The target is a putative ribosomal RNA large subunit methyltransferase H from Archaea.

Target sequence: MGSLLFEVAFAFFPNGHHPMEIRWKDWFMVLSIRQRIEEAHSGVHGMGRFTVHAHGVPKEKAMRELIEMYGRRIKARGISIEFHSAKLEPDAYVDRLLTKRGNLILLDEGGEQDDSVAFAKRFEHWQLASDGVHFAIGPAEGWPDHLGLANLQRLSLSCMTFPHELATVLLVEQLYRATEIQRGSGYHKA

Starting minibinder sequence: MKITVTAKAYKEDGKVKVTITFTDDETGKEAVVEVEADNPNVSDSELKEIAEDARLYGEEYADNQ

All structures and binding effects described here are computed predictions, not laboratory measurements.

The first trial swaps the binder's Met1 to Leu and Val16 to Tyr, and predicted binding is weaker than for the starting design. Met1 has no steady target contact, while Val16, on the second strand, rests against target Ile37. A bulky tyrosine may fit poorly there, but the variant cannot be placed reliably on the target, so this is only an inference. Neither swap is kept.

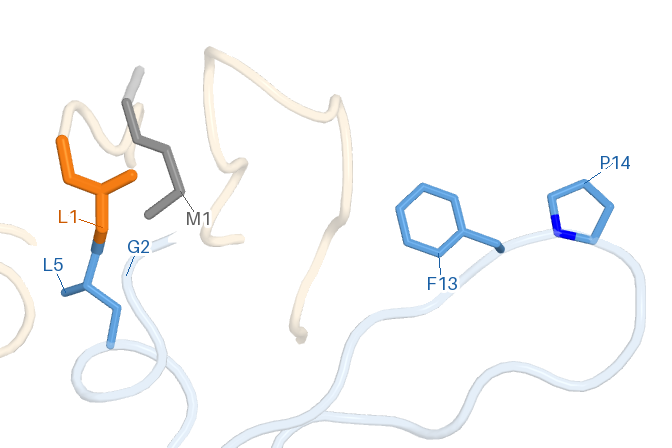
Met1 to Leu, with the old side chain in gray, the new one in orange and target Gly2, Leu5, Phe13 and Pro14 in blue. Only one of the repeated predictions is pictured each time, with dashes for its possible hydrogen bonds; a bond that most other predictions lack is treated as absent in the text.

Next, Ile50 to Val and Tyr57 to Glu make the design far less likely to bind, by the model. Both sit on the binder's helix. Ile50 lies against target Arg36 and Ile37, while Tyr57 covers target Ser32, Ile33, His84 and Ser85 and hydrogen-bonds to the backbone of Phe83. No dependable binding geometry emerges for the variant. Trimming one hydrophobic side chain and replacing a ring with a charge could each be costly, and the starting design stays.

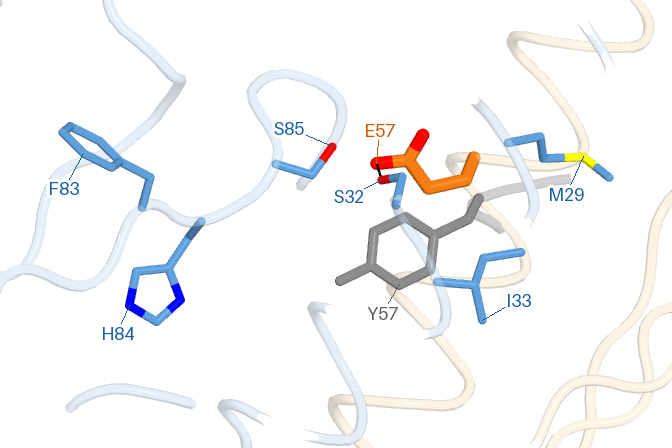
Tyr57 to Glu, with target Ser32, Ile33, Phe83, His84 and Ser85.

With Phe22 to Trp and Glu60 to Met, the variant underperforms the starting design in silico and is dropped. Phe22, on the second strand, touches target Met29. Glu60, on the helix, hydrogen-bonds to target Ser85 and the backbone of Val57 and Ala86. Methionine is a poor substitute for a carboxylate as a hydrogen-bond acceptor, and tryptophan needs more room than phenylalanine, but the variant's placement is too uncertain to show which matters.

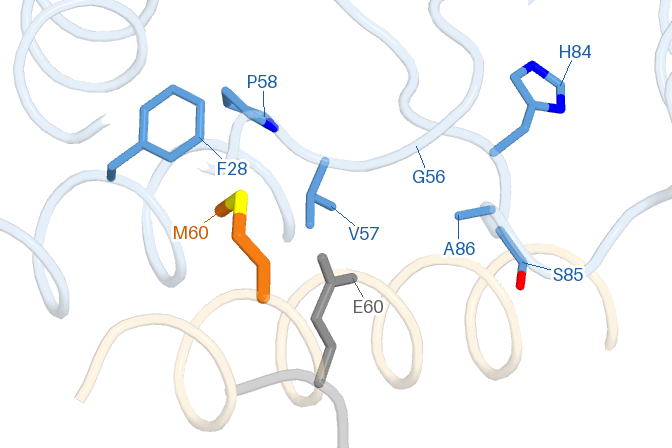
Glu60 to Met, with target Gly56, Val57, Ser85 and Ala86.

Tyr57 to Leu together with Asn64 to Arg is predicted to be strongly beneficial. The binder shifts on the target, and Leu57 retains only the tyrosine's contact with target Ser85. Near the end of the helix, where Asn64 only grazes target Lys59, the new arginine lies along target Val57 and Lys59 and hydrogen-bonds to the backbone of Val57 and Pro58. Arginine's length and hydrogen-bond donors suit it to reaching exposed loop carbonyls.

The gain comes even though this arginine approaches the target's own Arg64, and binder Asp53 loses its packing against target Arg36. The new bonds may outweigh those costs, or the smaller leucine may let the helix settle better. Both swaps are carried forward in what becomes the best design so far.

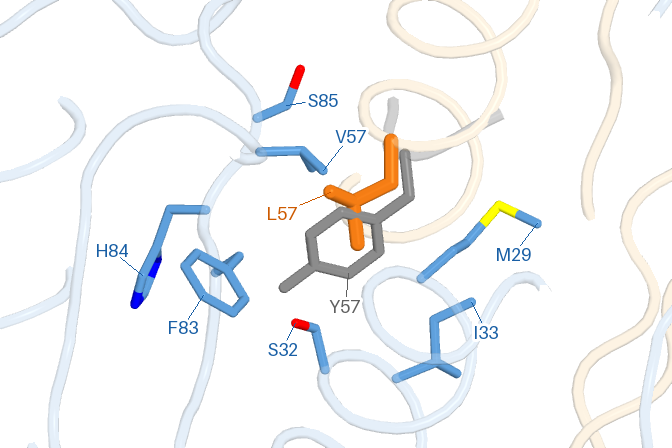
Tyr57 to Leu, with target Met29, Ser32, Ile33, Phe83 and Ser85.

On that background, Leu56 to Glu and Tyr61 to Phe leave predicted binding much weaker. On the helix, Leu56 leans on target Lys87 and Leu88 and bonds through its backbone to Ser85, whereas glutamate scarcely reaches Ser85. Phe61 keeps the tyrosine's contact with target Met29 but trades Asp26 for Lys25. As the binder moves, its Arg64 loses the bond to target Val57, and a new salt bridge from its Glu59 to target Lys87 apparently cannot compensate. Both swaps are discarded.

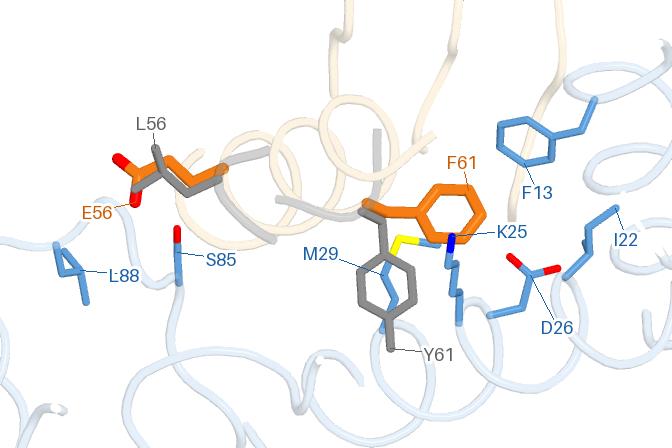
Tyr61 to Phe and Leu56 to Glu, with target Lys25, Asp26, Met29, Ser85 and Leu88.

On the third strand, Ala31 to Ser with Glu34 to Lys is predicted to be neutral. Neither position has a steady target contact before or after. The binder does shift, bringing its Leu57 against target Met29, but to no evident advantage, so the best design so far is unchanged.

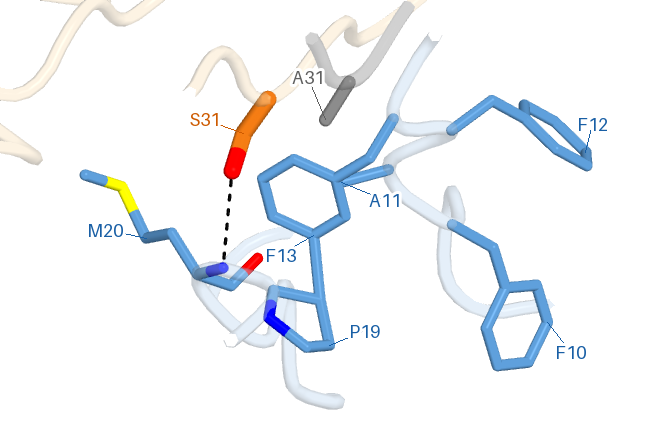
Ala31 to Ser, with target Phe10, Phe12, Pro19 and Met20.

Asp13 to Asn, in a loop, and Asp44 to Glu, on the helix, leave predicted binding about the same. Neither the old nor the new residues engage the target, which fits the lack of effect from such conservative changes. They are not kept.

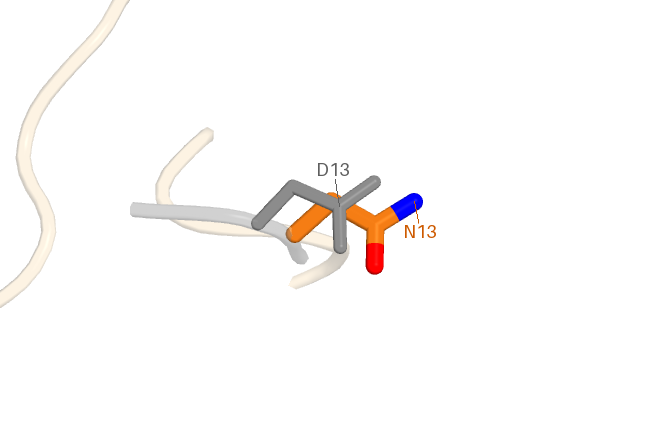
Asp13 to Asn, with no target residue near enough to draw.

Pairing Lys29 to Glu with Ala31 to Ser gives a variant that outperforms the best design so far in silico. These third-strand positions previously have no steady partners. Now Glu29 brushes target His18 and Met20, and Ser31 sits against Met20. The binder also repositions, so that its Phe22 meets target Trp24, its Leu57 meets Met29, and its Glu60 meets Gly56 while giving up a hydrogen bond to Ser85.

Since Ser31 brings no gain alongside Lys34, the charge reversal at position 29 may be what matters, but no variant tests it alone. Both swaps join the best design so far.

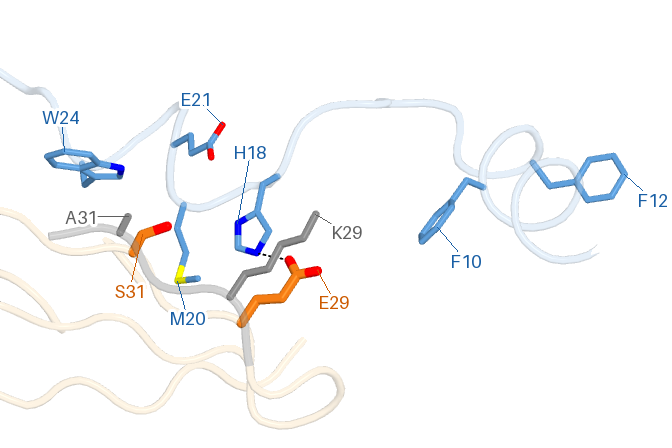
Ala31 to Ser and Lys29 to Glu, with target His18, Met20, Glu21 and Trp24.

Glu30 to Gly plus Gln65 to Thr is predicted to be deleterious. Position 30 is marginal either way, skimming target Met20 before and Phe10 and Phe12 after. Gln65, at the binder's tail, touches target Pro19 and hydrogen-bonds to Arg23, and the shorter threonine holds neither. The binder shifts, and its Leu57 leaves target Met29. Lost reach at the tail is a plausible cause, as is glycine loosening the strand. The pair is set aside.

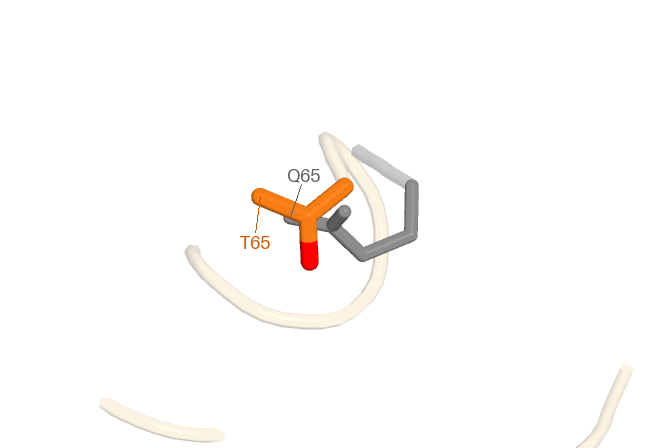
Gln65 to Thr, with the old binder overlaid on the new pose and no target residue close enough to show.

After Lys17 to Thr and Ser45 to Glu, the design is much less likely to bind, by the model. Neither Lys17 on the second strand nor Ser45 on the helix has a steady target contact, and the variant has no reliable placement. The contacts do not explain this result, and the swaps are dropped.

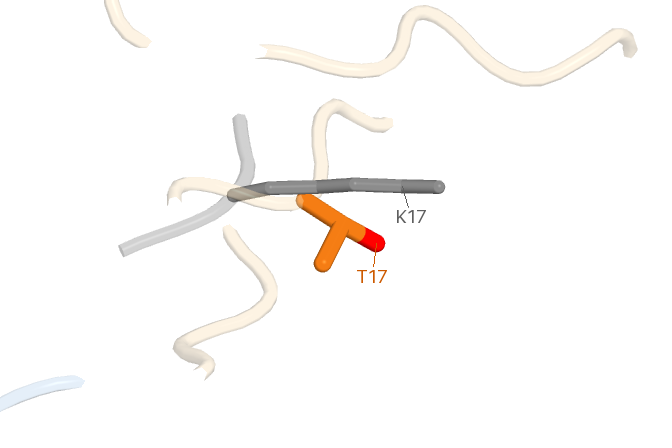
Lys17 to Thr, with the variant overlaid on the earlier design's pose and no target residue close enough to show.

A trial of Glu46 to Arg and Leu57 to Ala underperforms by a wide margin in silico. Early in the helix, Glu46 nestles against target Ala40 and His41 and hydrogen-bonds to the His41 backbone, while Leu57 spans target Met29 and Ser85. The variant's contacts cannot be assigned with confidence. Arginine is unlikely to replace glutamate as an acceptor, and alanine probably leaves a gap, so either could contribute. Neither is retained.

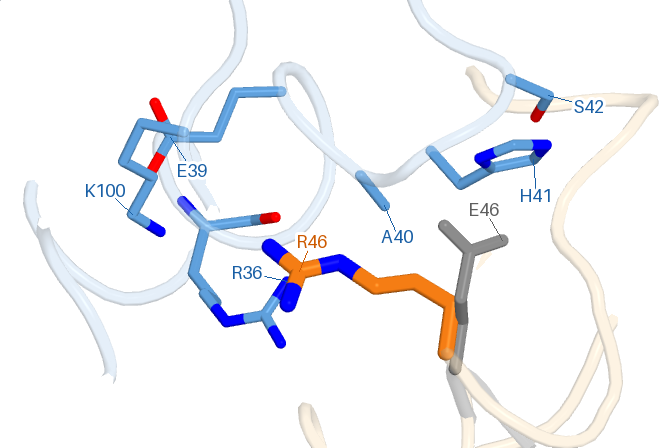
Glu46 to Arg, with the variant overlaid on the earlier design's pose beside target Arg36, Ala40, His41 and Ser42.

Predicted binding is far weaker with Val35 to Asp and Glu36 to Tyr, both on the third strand. Val35 fits against target Val30 and Ile33, and aspartate abandons them for a salt bridge with Arg34. Position 36 makes only glancing contact either way. Amid other rearrangements, binder Phe22 loses target Trp24 and binder Ala37 loses Glu38. A new salt bridge may not repay lost hydrophobic contact and the cost of stripping water from a charge. The best design so far stands.

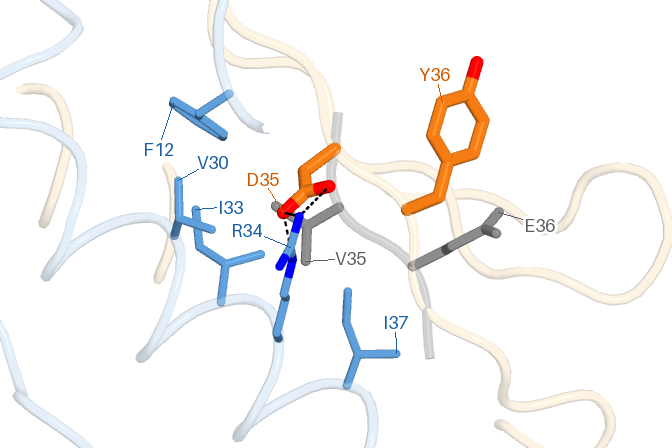
Val35 to Asp and Glu36 to Tyr, with target Val30, Ile33, Arg34 and Ile37.

Combining Val32 to Leu with Leu57 to Phe is predicted to be strongly deleterious, and the pair is not kept. Position 32, on the third strand, stays clear of the target. Phe57 reaches target Ser32, Ile33, Val57, Phe83, His84 and Ser85, much like the original tyrosine, but binder Tyr61 loses its hydrogen bonds to target Asp26 and the Met29 backbone. A ring here may add local contact at the expense of how the helix sits, although an indirect effect of Leu32 cannot be excluded.

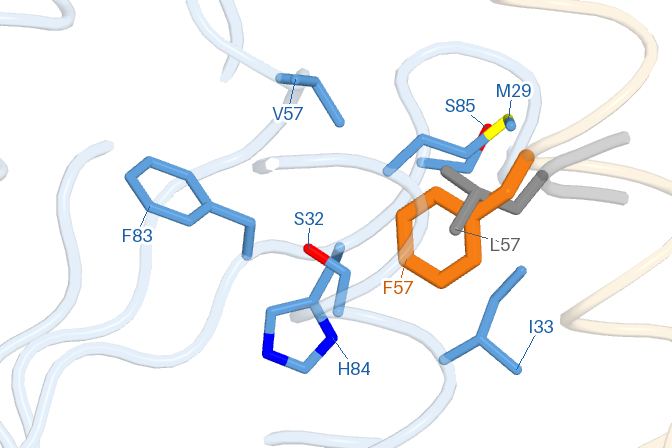
Leu57 to Phe, with target Met29, Ser32, Ile33, Phe83, His84 and Ser85.

Glu29 to Met and Glu30 to Asp make the design less likely to bind, by the model. Light contacts with target His18 and Met20 give way to contact with Phe13, close for the methionine and faint for the aspartate. Binder Glu60 regains its bond to target Ser85, but binder Tyr61 again loses its bonds to target Asp26 and Met29. This suggests that changes at the rim can disturb the helix. Both glutamates stay.

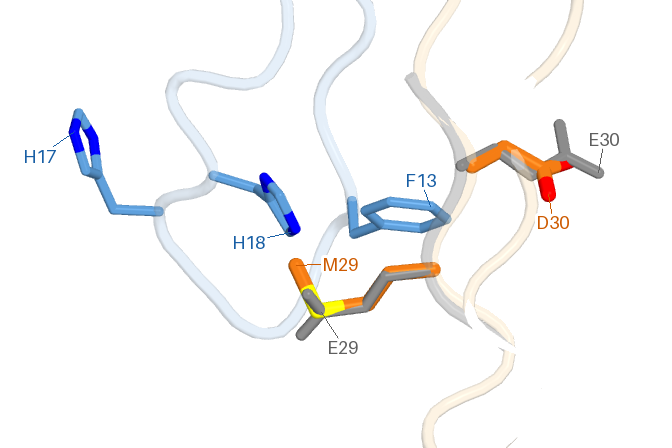
Glu29 to Met and Glu30 to Asp, with the old binder overlaid on the new pose beside target Phe13, His17 and His18.

Swapping Glu60 to Phe and Tyr61 to Phe yields much weaker predicted binding. Glu60 bonds to the backbone of target Val57 and Ala86, and Tyr61 to target Asp26 and the Met29 backbone. Phenylalanine side chains can make none of these bonds. The rings find other neighbors, including target Pro58, Ile67 and Phe83 for position 60 and Lys25 and Phe28 for position 61, while binder Leu56 and Leu57 come away from target Ser85. The polar groups probably help hold the helix in register, and the swaps are rejected.

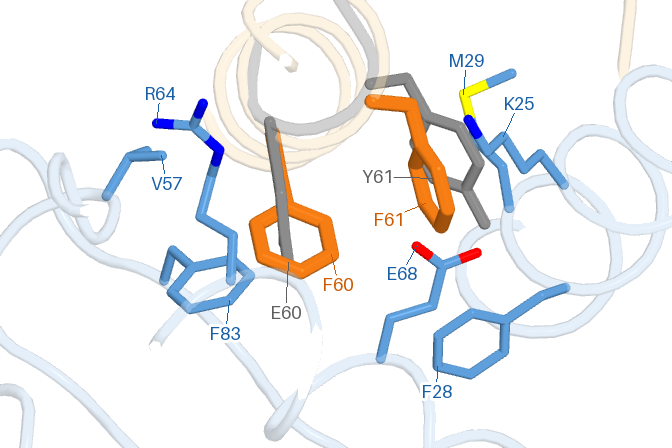
Glu60 to Phe and Tyr61 to Phe, with the old binder overlaid on the new pose beside target Lys25, Phe28, Met29, Val57 and Phe83.

The best design overall carries Lys29 to Glu, Ala31 to Ser, Tyr57 to Leu and Asn64 to Arg. It far outperforms the starting design in silico, and its interface is predicted with confidence.

Final sequence: MKITVTAKAYKEDGKVKVTITFTDDETGEESVVEVEADNPNVSDSELKEIAEDARLLGEEYADRQ

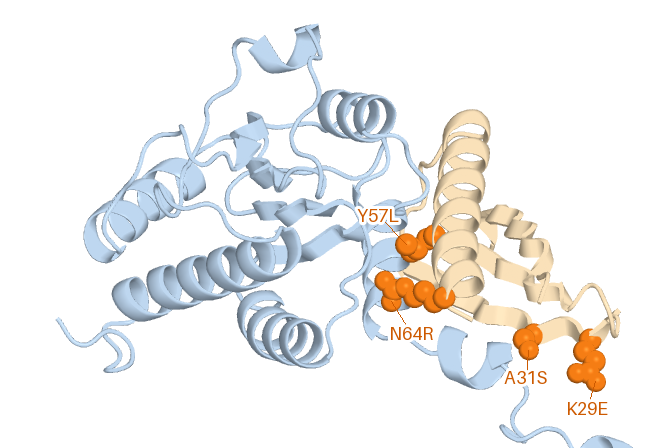
The final complex, with the target in pale blue, the binder in pale orange and the side chains that differ from the start as orange spheres.

The predictions favor a binder that covers target Val30, Ile33 and Ile37 with compact hydrophobic side chains, here Val16, Val18, Val35, Ala37 and Ile50, and meets target Trp24 with Phe22 and Val33. On the helix they favor leucine at positions 56 and 57, the latter over aromatic, tiny or acidic alternatives. Because the swaps come in pairs, each single-position preference is an inference.

Around this core, the favored design places polar groups precisely: Glu46, Glu60 and Arg64 bond to target loop backbones, Tyr61 to target Asp26, and Gln65 to target Arg23. Binder Glu29 and Ser31 suit the rim near target Met20. Binder Glu49, Asp53 and Asp63, though never varied, supply acidic partners for target Arg36, Arg96 and Lys87. The predictions argue against putting charges on the hydrophobic contacts, shortening side chains that reach the target, and trading hydrogen bonds for extra aromatic surface.